Mutating a minibinder against a Flavobacteriales LysM domain-containing protein

The target was a LysM domain-containing protein from Flavobacteriales.

Target sequence: MSLDTLMVEGPLRFDQIAAVTSLTEAEVAVLNPMYRLRILPGPGERFPVQWPVRGVAEFLAQEEAMRQHLPELTPDIKYEPEPVVYRVRSGDVLGSIAQKHGVRVSQLKAWNDLNTSVIRVGQKLIIHADPNKM

Starting binder: GMSFKELKRKAKKYKDMYEKSPKGMKKFFRKKGLSDDDLEVFMLSVSTFFLLYKKYLKSGGAPKYEKRLNNASNFLEKLIEKVDNA

Predicted complex (target, then binder):
């Protein structure tokens, strides 16, 4: 099977590629395992995609029509960055930790299954980025 | 690699050859050991190349069409080389 690599602009999902080519989503994924979520994320960036040459020809022929005639191709994917592990220091309180990291105390409690605001020196807290913080 | 002028010339040559006789083009590909599927992919790529070239010119060289034309040109060049050297 002859393969080629094409630089493809995101955002784009593998199921959208499968919809306009003779390839299945699984076939695209097997050839491109680096895209674990089966997406090409974020606008303004281009990604190398490896495909059978027939699939390349089909994508090149259909790319404009796919991008014009489908609903906005922004993936409906909530990408969450890896959480930060914070070690509690002497003098820390949950409120100051939350403020420093731009999150709410209630979020810290939820992520760490805390019923109270009491924390101990050396305790590990999982902190996620607040997707609404800008 | 091929200049864009040479790529366009060869693409036109094969396009005209196919339009004159699709059956003759099939025989030409088969004699070179290429399948009917190879011919389908090849002619789709030729058509895509000329369509994108026309859109590129009509847009006054817009970057999105330049990028798409470059992708299509690089791909078609590889296909033409395969056919020429088969």

All structures and outcomes below were computed, and none was confirmed by experiment.

The first step, Ala62Ser, left the ranking about the same. This binder loop position made no stable contact with the target as either alanine or serine, so the added hydroxyl had no partner there. The starting design remained the running best.

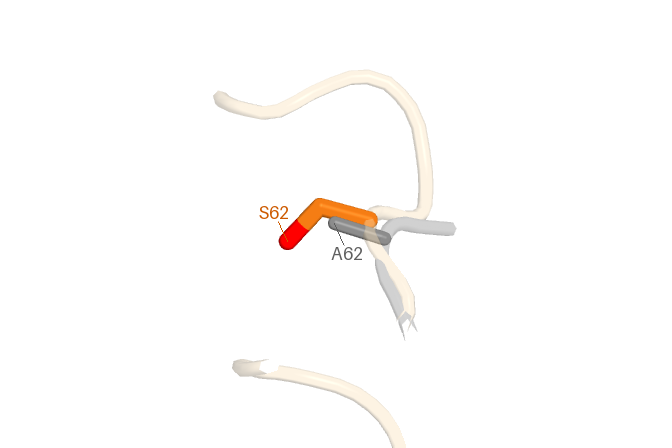
Ala62Ser, with no target residue near enough to draw; close-ups show the old side chain in gray, the new one in orange and target residues in blue. The close-ups each come from a single predicted structure, whose polar contacts are dashed; the text goes by what most predictions agree on, which may be fewer bonds.

Asn71Ala, in the binder's fourth helix, was also neutral in the calculation. The asparagine had rested against target Leu6 and hydrogen-bonded to the backbone of Met7, whereas alanine only grazed Leu6 and Leu60. That hydrogen bond apparently added little, as can happen when a polar group merely trades water for a protein partner. The mutation was not kept.

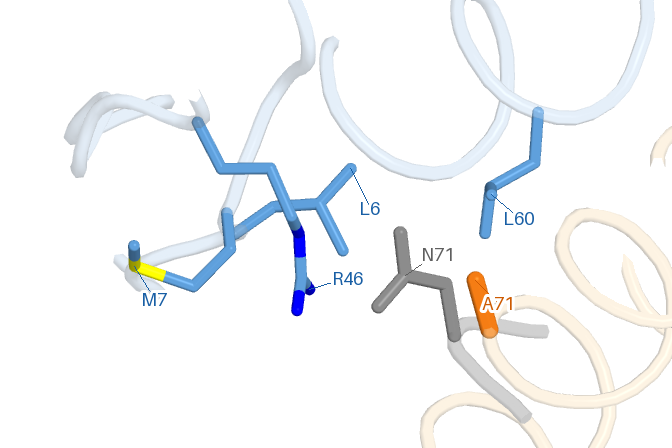
Asn71Ala beside target Leu6, Met7, Arg46 and Leu60.

Lys67Phe, one turn earlier in that helix, was favored by the calculation. The lysine had made no lasting contact, but the phenylalanine lay against Met7, Glu9 and Arg46 on the target's strands. A flat ring can cover methionine and the carbon-rich stems of charged side chains, which probably explained the gain. This design became the running best.

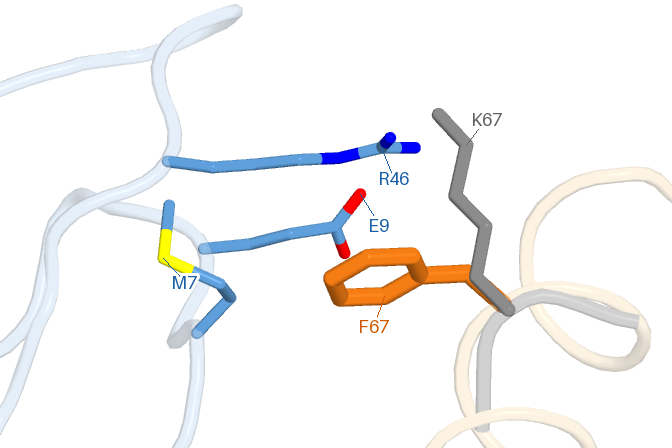
Lys67Phe with target Met7, Glu9 and Arg46.

Asn71Arg, made on that design, ranked higher again. Arginine preserved the contact with target Leu6 and the hydrogen bond to the Met7 backbone, while also reaching Leu60 and forming a salt bridge with Glu63. Binder Arg68 gained a salt bridge to target Glu9 as well. Since alanine had made no difference here, the benefit likely came from arginine's added reach and charge. Arg71 joined Phe67 in the running best.

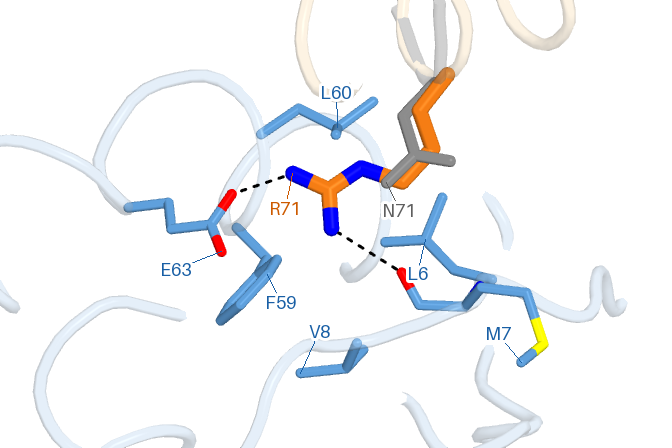
Asn71Arg among target Leu6, Met7, Val8, Phe59, Leu60 and Glu63.

The next step, Tyr65Phe/Arg71Glu/Ala72Glu/Phe75Tyr, was strongly disfavored and was discarded. The variant could not be placed reliably on the target, so only the old contacts offered clues. Binder Tyr65 lost the hydroxyl that had bonded to target Glu64, and an acid replaced the partner of target Glu63. Another acid appeared at position 72, near target Leu60, and the ring at 75 gained a polar group. Any of these could have contributed.

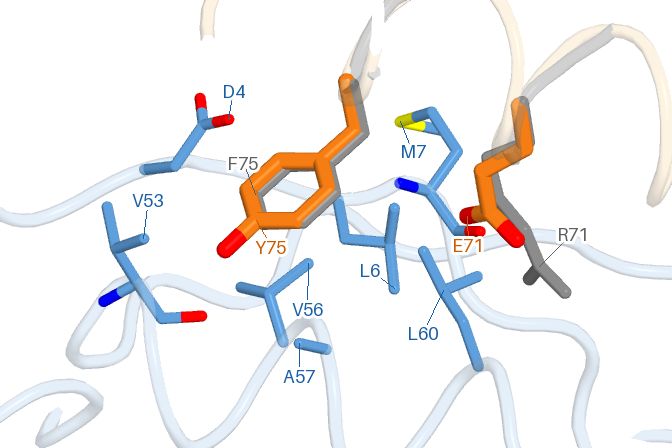
Arg71Glu and Phe75Tyr, overlaid on the earlier design's pose, with target Asp4, Leu6, Met7, Val53, Val56, Ala57 and Leu60.

Asp37Glu, in the binder's third helix, made no clear difference to the ranking. In the running best, the aspartate only brushed target Arg54, while the longer glutamate lay against it and formed a salt bridge. Binder Glu40 had paired with that arginine from the start, so another acid may have had little to add. The mutation was set aside.

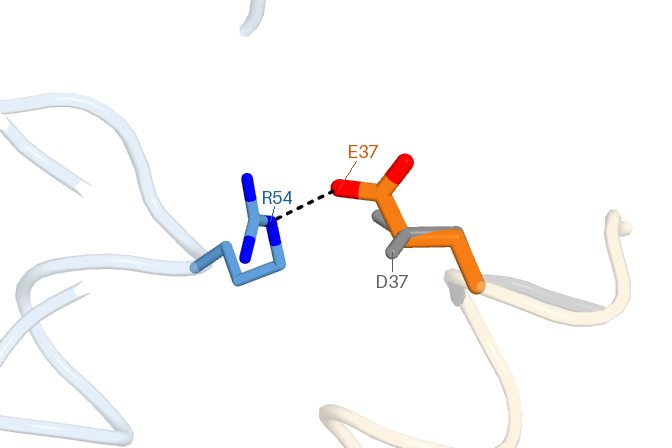
Asp37Glu next to target Arg54.

With Lys26Arg, predicted binding was essentially unchanged. This swap in the binder's second helix preserved the positive charge, and neither side chain engaged the target. The running best stayed as it was.

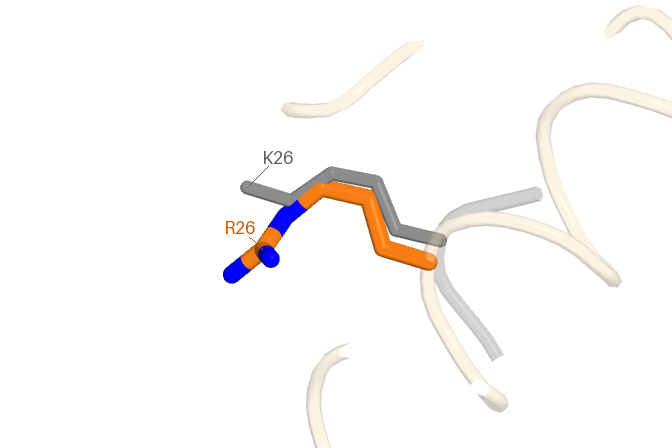
Lys26Arg, with no target residue close enough to show.

Phe75Tyr, this time alone, was expected to reduce affinity sharply. Both rings in the binder's fourth helix sat against Val53, Val56, Ala57 and Leu60, a hydrophobic patch on the target's helical surface. Tyrosine even added a hydrogen bond to the Val53 backbone. Its hydroxyl may have crowded the patch, or cost more to strip of water than the bond repaid. The mutation was dropped, and it offered one plausible cause for the earlier combined loss.

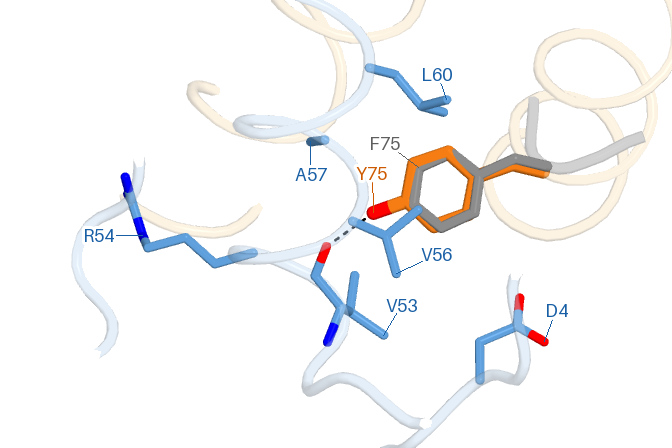
Phe75Tyr with target Asp4, Val53, Arg54, Val56, Ala57 and Leu60.

Tyr65His ranked about level with the running best and was not adopted. The tyrosine, in the binder's fourth helix, had touched target Glu64 and hydrogen-bonded to it, whereas histidine held no consistent contact. The tyrosine's interaction therefore seemed dispensable.

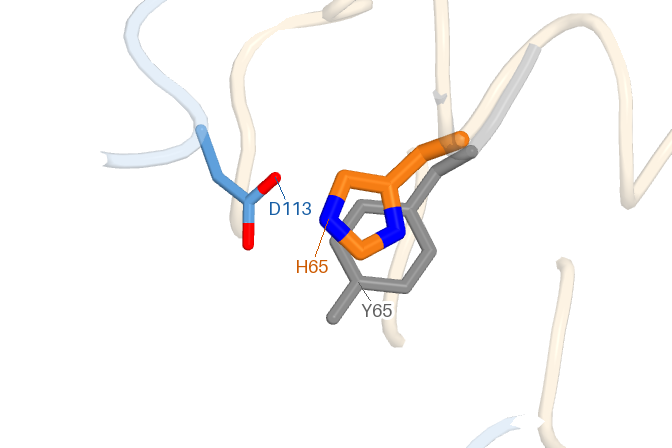
Tyr65His, with the old binder overlaid on the new pose and target Asp113 drawn.

Asp37Glu/Phe67Asp/Arg71Ile/Leu79Asp was expected to hurt badly, and was rejected. No dependable bound arrangement emerged. Aspartate at binder position 67 removed the ring and would have put negative charge near target Glu9, while isoleucine at 71 could not reproduce arginine's polar bonds. Leu79, which had lightly touched target Val53, also became charged. Asp37Glu had been harmless alone, so suspicion fell on the other three without singling one out.

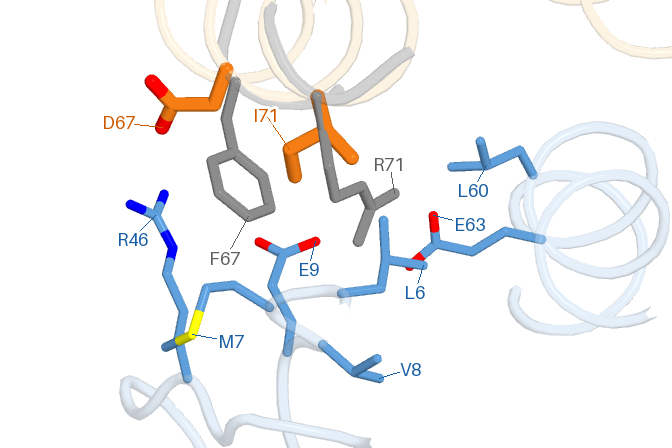
Arg71Ile and Phe67Asp, overlaid on the earlier design's pose, with target Leu6, Met7, Val8, Glu9, Arg46, Leu60 and Glu63.

For Val41Ile/Leu44Ile/Lys55Asn/Asp84Glu, the calculation showed no real preference. In the binder's third helix, Ile41 met target Arg54 as valine had, and Ile44 kept Ala57 but lost the leucine's contacts with Glu58 and Ala61. Asn55 replaced a salt bridge to target Glu64 with a hydrogen bond, and binder Tyr65 lost its own bond to that glutamate. Position 84 stayed out of contact. This side of the interface appeared tolerant, although opposing effects could have cancelled. None of these mutations was kept.

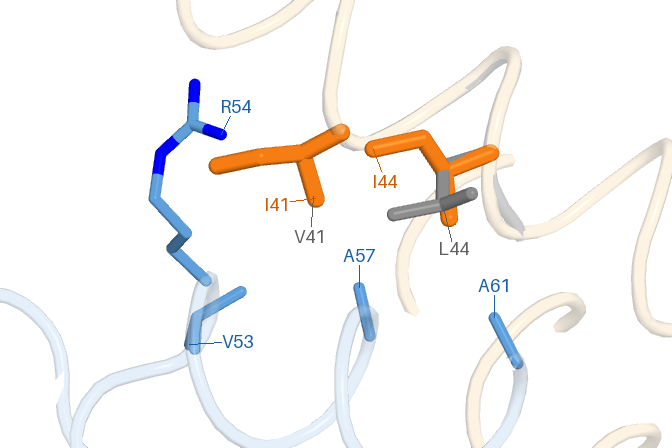
Leu44Ile and Val41Ile, with the old binder overlaid on the new pose, near target Val53, Arg54, Ala57 and Ala61.

Asp37Glu/Tyr65Gln/Phe67Trp/Phe75Tyr ranked lower and was not carried forward. Binder Glu37 again paired with target Arg54, Gln65 scarcely reached Glu64, and Trp67 covered the same residues as phenylalanine. Tyr75 again bonded to the target's Val53 backbone, while binder Arg68 lost a salt bridge to target Glu63. Given its effect alone, Tyr75 was the likeliest culprit. The loss was smaller this time, but the combination could not show which other mutation softened it.

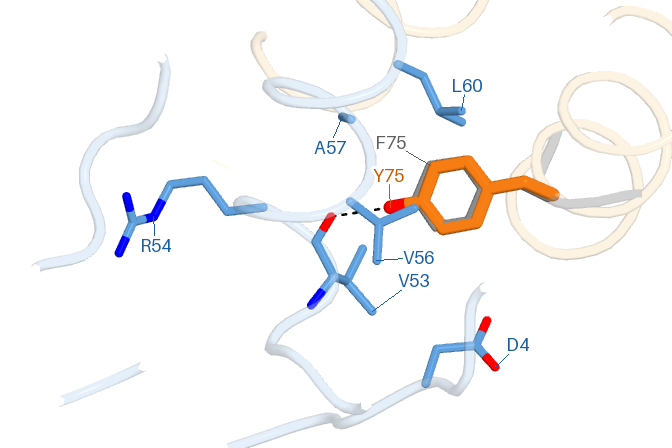
Phe75Tyr in the combined variant, with target Asp4, Val53, Arg54, Val56, Ala57 and Leu60.

Phe67Ile was heavily disfavored by the calculation. Isoleucine kept none of the ring's contacts with target Met7, Glu9 and Arg46. Binder Arg68 lost its salt bridge to target Glu9 and gained one to Glu64, and binder Arg71 came away from target Leu60. Hydrophobicity alone seemed insufficient, perhaps because a short, branched side chain could not span this surface. Phe67 stayed.

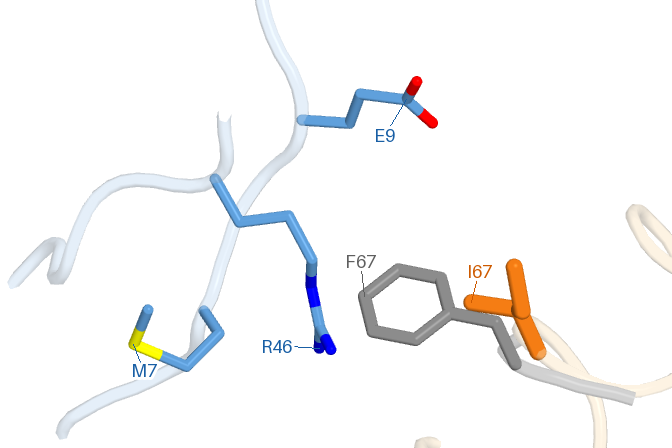
Phe67Ile with target Met7, Glu9 and Arg46.

Phe67Arg also ranked far lower and was discarded. In place of the ring's packing, the new arginine brought positive charge close to target Arg46, and binder Arg68 again lost target Glu9. Repulsion may have contributed, but the results with lysine and isoleucine suggested that the missing aromatic ring was the common problem.

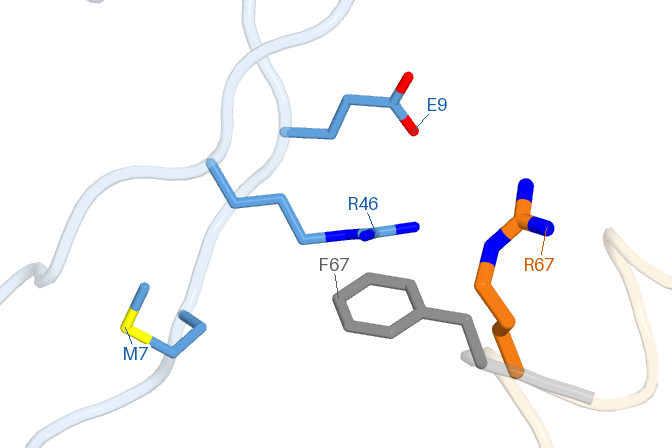
Phe67Arg with target Met7, Glu9 and Arg46.

Asp37Glu/Leu51Lys/Lys54Glu/Asn70Lys was expected to enhance affinity. Binder Glu37 lay against target Arg54 and formed a salt bridge, but that mutation had been neutral alone. Binder positions 51 and 54 in the third helix and 70 in the fourth had no stable target contact before or after, and binder Arg68 lost its salt bridge to target Glu63. The contacts did not explain the gain. All four mutations entered the running best together.

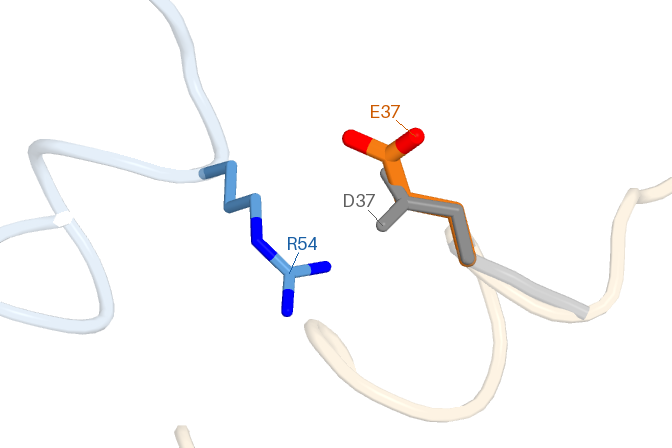
Asp37Glu in the combined variant, beside target Arg54.

Lys23Glu had no appreciable effect on the ranking and was not retained. This charge reversal in the binder's second helix made no direct contact with the target. Binder Arg68 regained its salt bridge to target Glu63, suggesting that this pairing could come and go with little consequence.

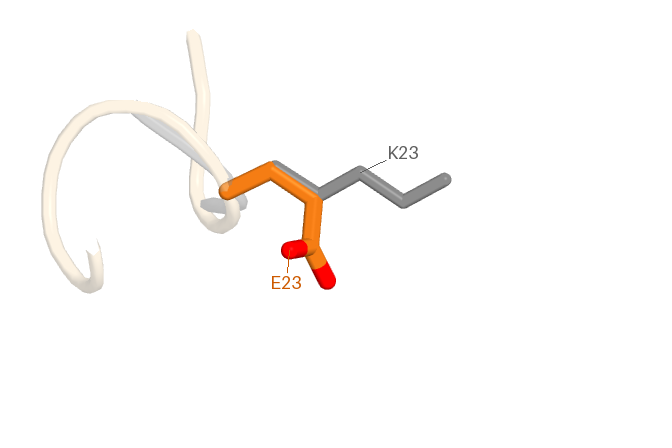
Lys23Glu, with no target residue within drawing range.

The best design overall carried Asp37Glu/Leu51Lys/Lys54Glu/Lys67Phe/Asn70Lys/Asn71Arg. It ranked far higher than the starting binder, and its interface was predicted with confidence.

Final binder: GMSFKELKRKAKKYKDMYEKSPKGMKKFFRKKGLSDEDLEVFMLSVSTFFKLYEKYLKSGGAPKYEFRLKRASNFLEKLIEKVDNA

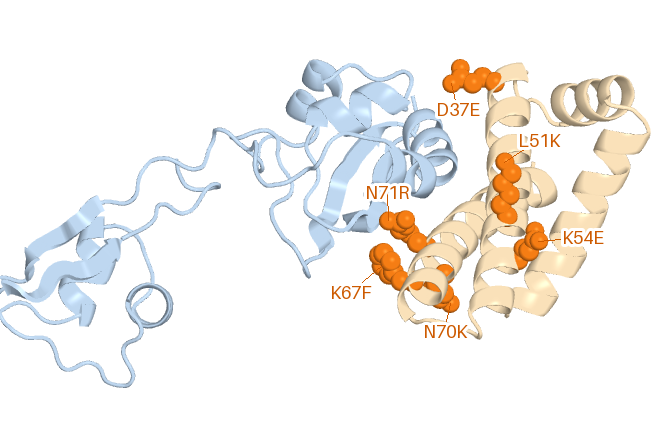
The whole final complex, with the target in pale blue, the binder in pale orange and side chains that differ from the start as orange spheres.

For this target, the predictions favored an interface built around three positions on the binder's fourth helix. They preferred phenylalanine at 75, against the target's hydrophobic Val53, Val56, Ala57 and Leu60, and an aromatic ring at 67, across Met7, Glu9 and Arg46. Phenylalanine was the supported choice at 67, as tryptophan was never tested alone. At 71 they favored arginine, long enough to lie along target Leu6 and Leu60 while bonding to the Met7 backbone and Glu63.

Around this core, the modelled binder set Glu37, Glu40 and Val41 against target Arg54, and Leu44 and Thr48 against the target helix around Ala61. Binder Lys55, Arg68 and Lys78 paired with target Glu64, Glu9 and Asp4, respectively. The contacts tested at Arg54 and Glu64 appeared adjustable, with little predicted gain or loss. The calculation argued most clearly against tyrosine at 75 and against isoleucine or arginine at 67, and, less conclusively, against adding acids along the contacting face of the fourth helix.